The target is a cobalamin adenosyltransferase-like domain-containing protein from Bacteroidota. Its site is a largely hydrophobic helical surface, bordered by strands and loops, and the binder is a 72-residue miniprotein that meets it with a helix and three strands. All structures and binding effects here are computed, not measured.

Target sequence: MAEQQLLGIGSRVKHPAYGDGVVIRLHKVAYDVCFMVYGIKQVGKEYDKWEIIDAVPAEEGVSFNEIEKSLIKVLRNFSDLQEITELGNRWEGGKLILEPGDPAKAKEMPIESFFHKIVMVRDRLRVMEQRINSSNLNDEEKVNLQQYITRIYGSLTSFNVLFKYKEDHFKGTKS

Starting binder: DEMDFEREAYVPNERRAKALKEAVRVMAENIQERLDSEGMSDYRVYLRFKEEYDPELKQVIVYVFFRIKKQQ

Modelled complex:
């Protein structure tokens, strides 16, 4: 193999001329890269004058979990408001197993996929808080609604063990 | 056996929303091509978007519905 690491779809780069971009398609000898300011440009796979911000490994086959990861990375590249929330290292590659109480087959999903759902709930709750705060509701109504959200955060603290950093933990009132 | 992905992205303007949708459409085409080449041509990629504007955040919300499902 004479080539550098092959970038997969969702990889983030910073080009000296075009700025920030995300890889969206692989061709035989080039990438299609969507740059925030300049749109889609082809960049040769041998090009080495850019900074690789976040590399996604190129896939040889089809993995639904890796496709989901790539979609998340692409969406995050286009959304400047979402902070990066990291899964604790010990959970990488792990599985969530839901075992039924009867002889039915257990359901499995990657812990990373489950974690993504938890973070999505948090992000949606944060938007709800902003909408409550900027609403025409009176102060008592705003406080009442915020208390439900605080109790929801409290219920979610059980999942704090998944987060890499304590700064990302849920904080709330237990119900 | 299937993949079902639903997520919203908050983007600053319509130009960014259009770029996001184009990027995901290109990804969907590439994934379908890979499914076909890997002998999984009985799987189909479905992709749909919804948009709305949030006047309080002054942002465009792009809802992405992405599914890979085995055809009958």
């Amino acid at each position: 193999m004479a080539e550098q690491q092959l970038l997969g779809i969702g990889s983030r780069v910073k080009h000296p001329a075009y700025g920030d971009g995300v890889v969206i398609r692989l061709h035989k000898v080039a990438y299609d890269v969507c740059f925030m300011v300049y749109g889609i440009k082809q960049v040769g796979k041998e090009y080495d004058k850019w900074e690789i911000i976040d590399a996604v490994p190129a896939e040889e086959g089809v993995s639904f979990n890796e496709i989901e990861k790539s979609l998340i990375k692409v969406l995050r590249n286009f959304s400047d408001l979402q902070e990066i929330t990291e899964l604790g290292n010990r959970w990488e590659g792990g599985k969530l197993i839901l075992e039924p109480g009867d002889p039915a087959k257990a359901k499995e999903m990657p812990i990373e996929s489950f974690f993504h759902k938890i973070v999505m709930v948090r992000d949606r709750l944060r938007v709800m808080e902003q909408r409550i705060n900027s609403s025409n509701l009176n102060d008592e109504e705003k406080v009442n609604l915020q208390q439900y959200i605080t109790r929801i955060y409290g219920s979610l603290t059980s999942f704090n063990v998944l987060f890499k950093y304590k700064e990302d933990h849920f904080k709330g009132t237990k119900s | 056996d299937e993949m079902d992905f639903e997520r919203e992205a908050y983007v600053p303007n319509e130009r960014r929303a259009k770029a996001l949708k184009e990027a995901v459409r290109v990804m969907a085409e590439n994934i379908q091509e890979r499914l076909d080449s890997e002998g999984m041509s009985d799987y189909r990629v479905y992709l749909r978007f919804k948009e709305e504007y949030d006047p309080e955040l002054k942002q465009v919300i792009v809802y992405v519905f992405f599914r890979i499902k085995k055809q009958q």

At the outset, binder F5, L20, M27, V64 and F66 lie against the target's L71 to F78 stretch, while binder M3, Y43 and I68 gather around target F64.

The first candidate, E38→D, leaves predicted binding unchanged. This glutamate near the end of the binder helix rests against target G61 and V62. The shorter aspartate gives up G61 but hydrogen-bonds to the V62 backbone, and binder E56 loses its hydrogen bond to target S134. The starting design remains the baseline.

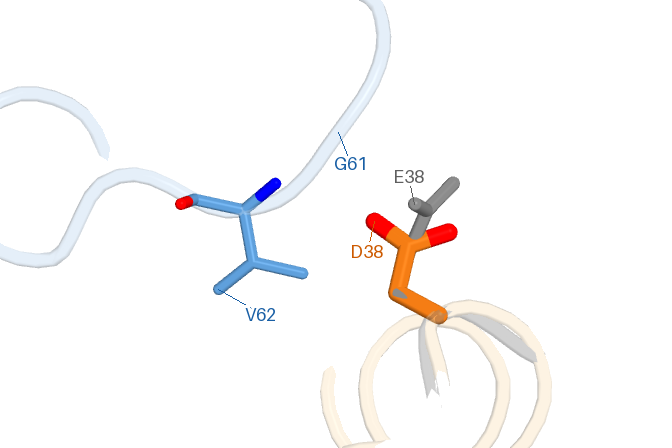
E38→D beside target G61 and V62, with the old binder overlaid on the new pose, the old side chain gray, the new one orange and target residues blue. Throughout, dashed lines are the polar contacts of just the one model drawn; the text counts only contacts that most of the models share.

With I68→T, in the third strand, the predicted effect is neutral. Threonine still reaches target F64, so this contact seems to tolerate a smaller, more polar branched side chain. The baseline keeps isoleucine.

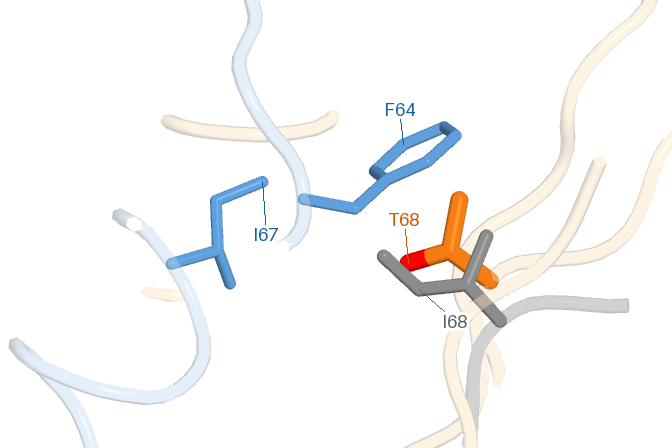
I68→T with target F64 and I67.

N30→H gives a better predicted binder. From the binder helix, asparagine only grazes target I9, whereas histidine lies against I9, R25 and L26. Its larger, flat ring probably fills space the amide left open. Binder L57 also gains contact with target Q130, and this candidate becomes the baseline.

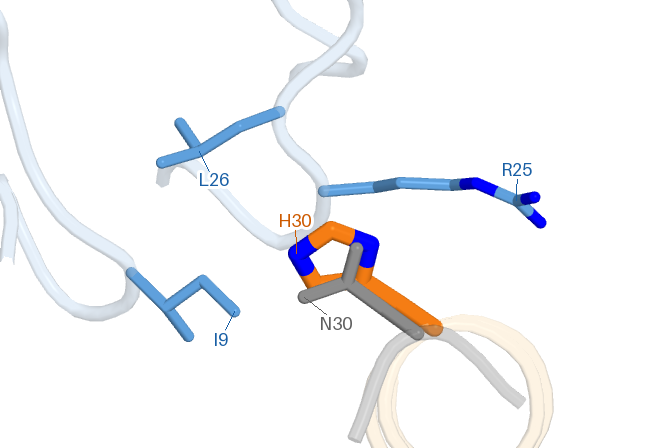
N30→H with target I9, R25 and L26.

Predicted binding is unchanged by L57→T. The loop leucine touches target Q130, while threonine finds no lasting partner. The salt bridge from binder D54 to target R131 also goes, as does the contact of binder Y10 with target V127, although binder R7 gains target I72. This edge appears to contribute little, and leucine stays.

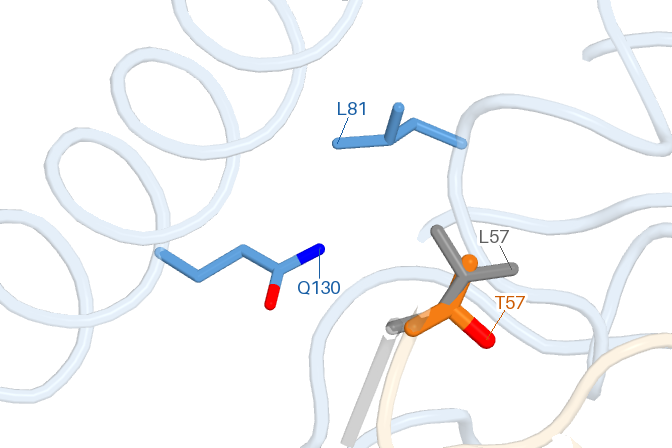
L57→T with target L81 and Q130.

E2→D, near the binder's amino terminus, has no appreciable predicted effect and is not retained. Both acids merely brush target F64, so shortening the side chain preserves the charge and sacrifices little.

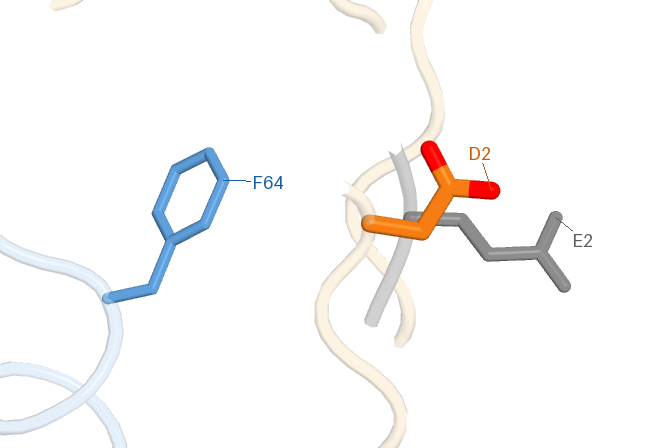
E2→D beside target F64.

The first-strand substitution R7→Q leaves predicted binding where it was. Arginine lies along target L75 and M120; glutamine keeps M120, loses L75 and hydrogen-bonds to target H116. The polar gain may offset the lost packing, and the baseline keeps arginine.

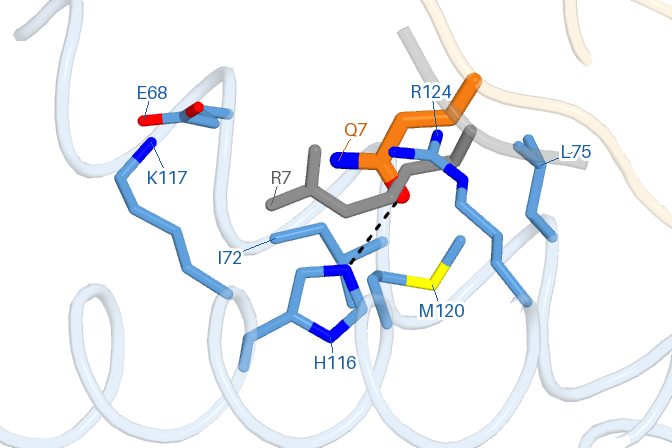
R7→Q among target residues including L75, H116 and M120.

Y10→V + M27→A makes a far poorer predicted binder and is discarded. In the baseline, Y10 on the first strand forms backbone hydrogen bonds with target S79 and D80 and touches V127, while M27 extends from the binder helix among target I9, I24, S70, L71 and V74. The candidate cannot be placed reliably on the target, so its contacts are unknown. Alanine plausibly leaves a hydrophobic cavity, and valine lacks tyrosine's reach, but the loss cannot be assigned to either alone.

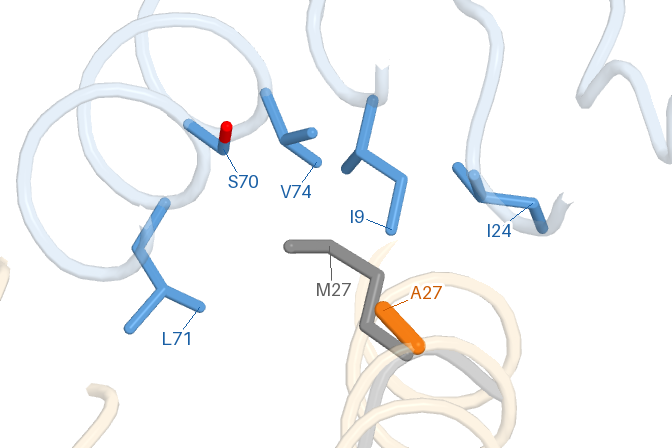
M27→A overlaid on the earlier design's pose, with target I9, I24, S70, L71 and V74.

For R15→Q, the predicted effect is neutral. Neither side chain holds a persistent target contact from this early part of the binder helix, which may be why removing the charge matters little. Arginine remains.

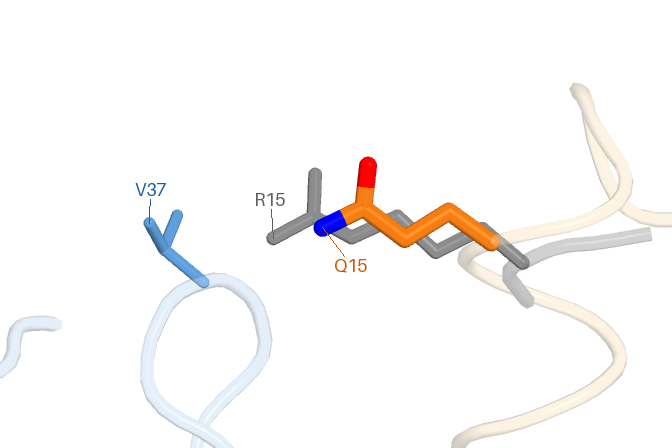
R15→Q with target V37.

M3→W is neither a better nor a poorer predicted binder. Methionine on the first strand contacts target F64, I67 and E68, and tryptophan adds L71. The bulky indole evidently fits, but its extra reach brings no predicted benefit and it is not kept.

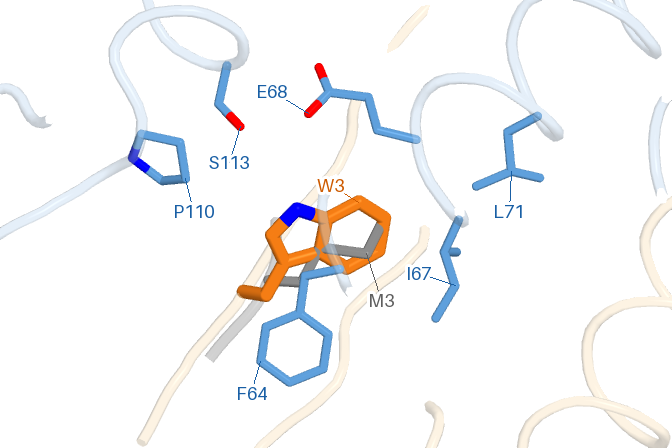
M3→W, with the old binder overlaid on the new pose, near target residues including F64, I67, E68 and L71.

After Y43→F, in the second strand, predicted binding is again unchanged. Either ring sits against target F64, suggesting that the hydroxyl is dispensable. The baseline retains tyrosine.

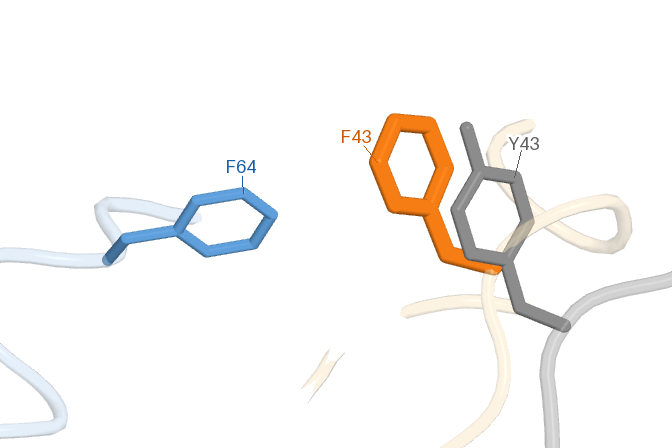
Y43→F beside target F64.

The loop substitution E56→V has a neutral predicted effect. Glutamate hydrogen-bonds to target S134; valine cannot do so with its side chain, but touches both S134 and R131, and binder L57 also reaches target R131. This looks like an even trade of polar for nonpolar contact, and it is not carried forward.

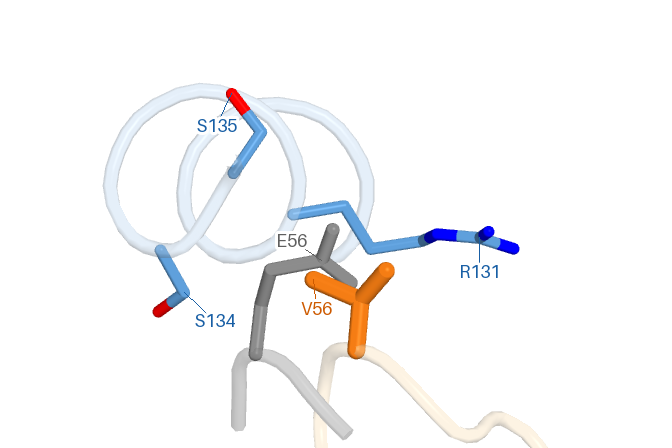
E56→V with target R131, S134 and S135.

Predicted binding is improved by M3→L + A9→V, both in the first strand. Leucine keeps methionine's partners, target F64, I67 and E68, while valine keeps alanine's contact with target L75 and adds S79. Elsewhere, binder I68 gains target I67, while binder R16 and H30 lose target M36 and I9, respectively. Valine's preference for strands or leucine's lower flexibility could help, but their shares cannot be separated. Both enter the baseline.

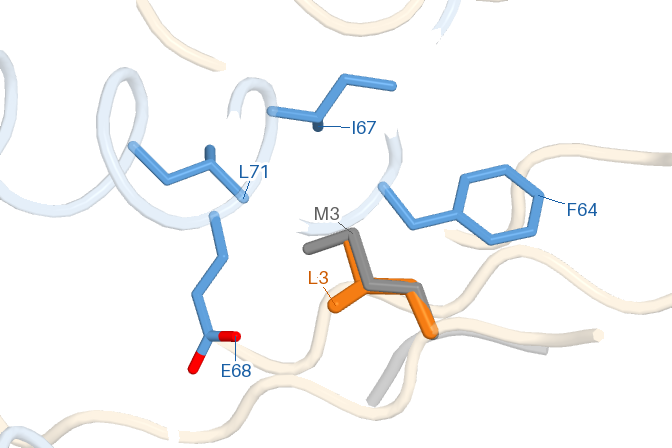
M3→L with target F64, I67, E68 and L71.

On this new baseline, E56→V again leaves predicted binding unchanged. Glutamate now only skims target S134, and valine is similarly tenuous against R131 and S134. Backbone hydrogen bonds appear from binder E8 and Y10 to target Q82, without a net predicted gain, so glutamate stays.

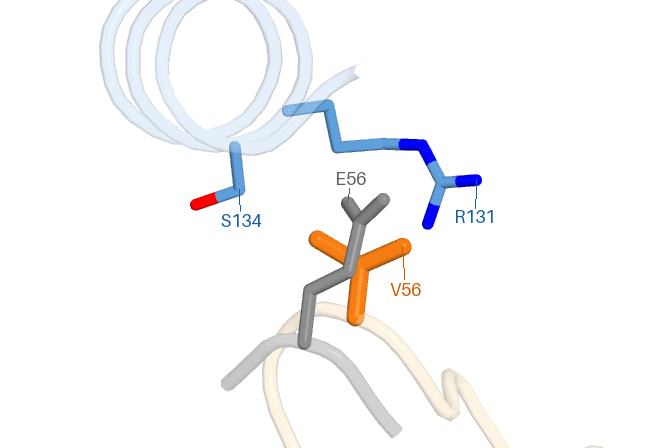
E56→V with target R131 and S134.

The double charge reversal E22→R + E56→R is neutral in its predicted effect. Arginine at helix position 22 meets target I40 as glutamate did, and arginine at loop position 56 settles against target S134. Neither forms a salt bridge, which may explain the indifference to charge. Neither is adopted.

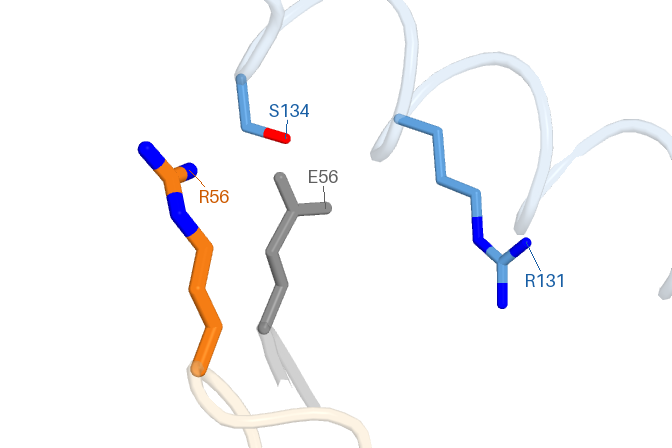
E56→R with target R131 and S134.

With A19→L, the predicted effect is positive. Alanine on the binder helix reaches only target F78; leucine keeps that contact and extends to C34, M36 and G39, apparently filling a hydrophobic recess too deep for a methyl group. Nearby, binder R15 now touches target V37 and hydrogen-bonds to its backbone, while contact with target I9 passes from binder M27 to H30. Leucine joins the baseline.

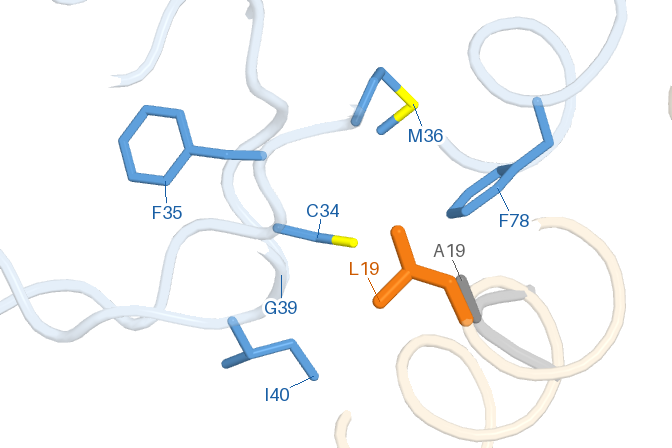
A19→L with target C34, F35, M36, G39, I40 and F78.

E33→Q leaves predicted binding unchanged and is not kept. The helix glutamate forms a salt bridge with target R25, whereas glutamine makes no sustained contact. Exposed ion pairs often contribute little, and binder E29, which pairs with the same arginine, may be enough.

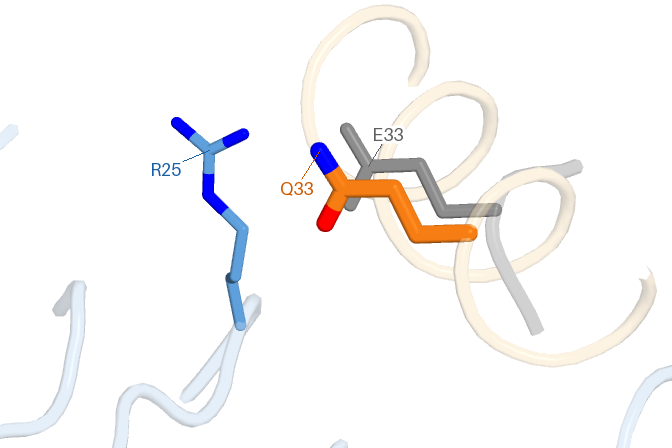
E33→Q beside target R25.

The best design overall carries M3→L + A9→V + A19→L + N30→H. It is a far better predicted binder than the start, and its interface is modelled with confidence.

Final binder: DELDFEREVYVPNERRAKLLKEAVRVMAEHIQERLDSEGMSDYRVYLRFKEEYDPELKQVIVYVFFRIKKQQ

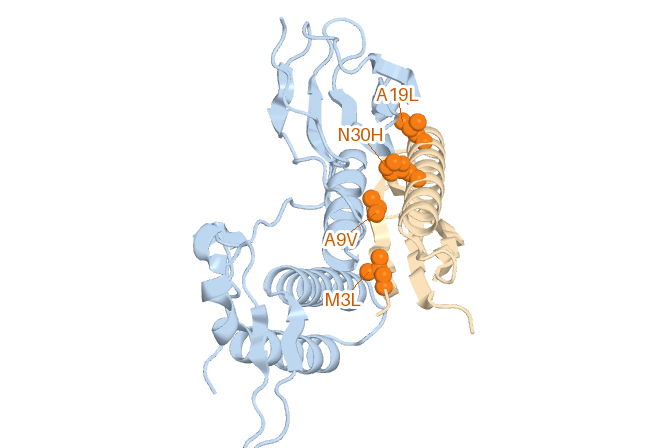
The final complex, with the target pale blue, the binder pale orange and side chains that differ from the start as orange spheres.

The predictions favor a binder that covers the target's hydrophobic helix, from F64 to F78, and fills the spaces beside it. On the binder helix, that means leucine at 19 between target F78 and M36, histidine at 30 against target R25 and L26, and nonpolar side chains at 20, 23, 27 and 31. On the strands, binder L3 and V9 are favored as a pair, with F5, V64 and F66 covering target L71 and L75, and the backbone of binder E8 and Y10 hydrogen-bonding around target S79 and Q82.

The change to avoid is shrinking binder Y10 and M27 together, so the aromatic ring and the long hydrophobic side chain are best retained. Bulk alone is not rewarded, as tryptophan at 3 shows, and binder positions 43 and 68 tolerate substitutions that keep contact with target F64. The changes tried at binder 2, 7, 15, 22, 33, 38, 56 and 57 offer little, so the predictions favor close packing near the hydrophobic center over adjusting charges and hydrogen bonds at the rim.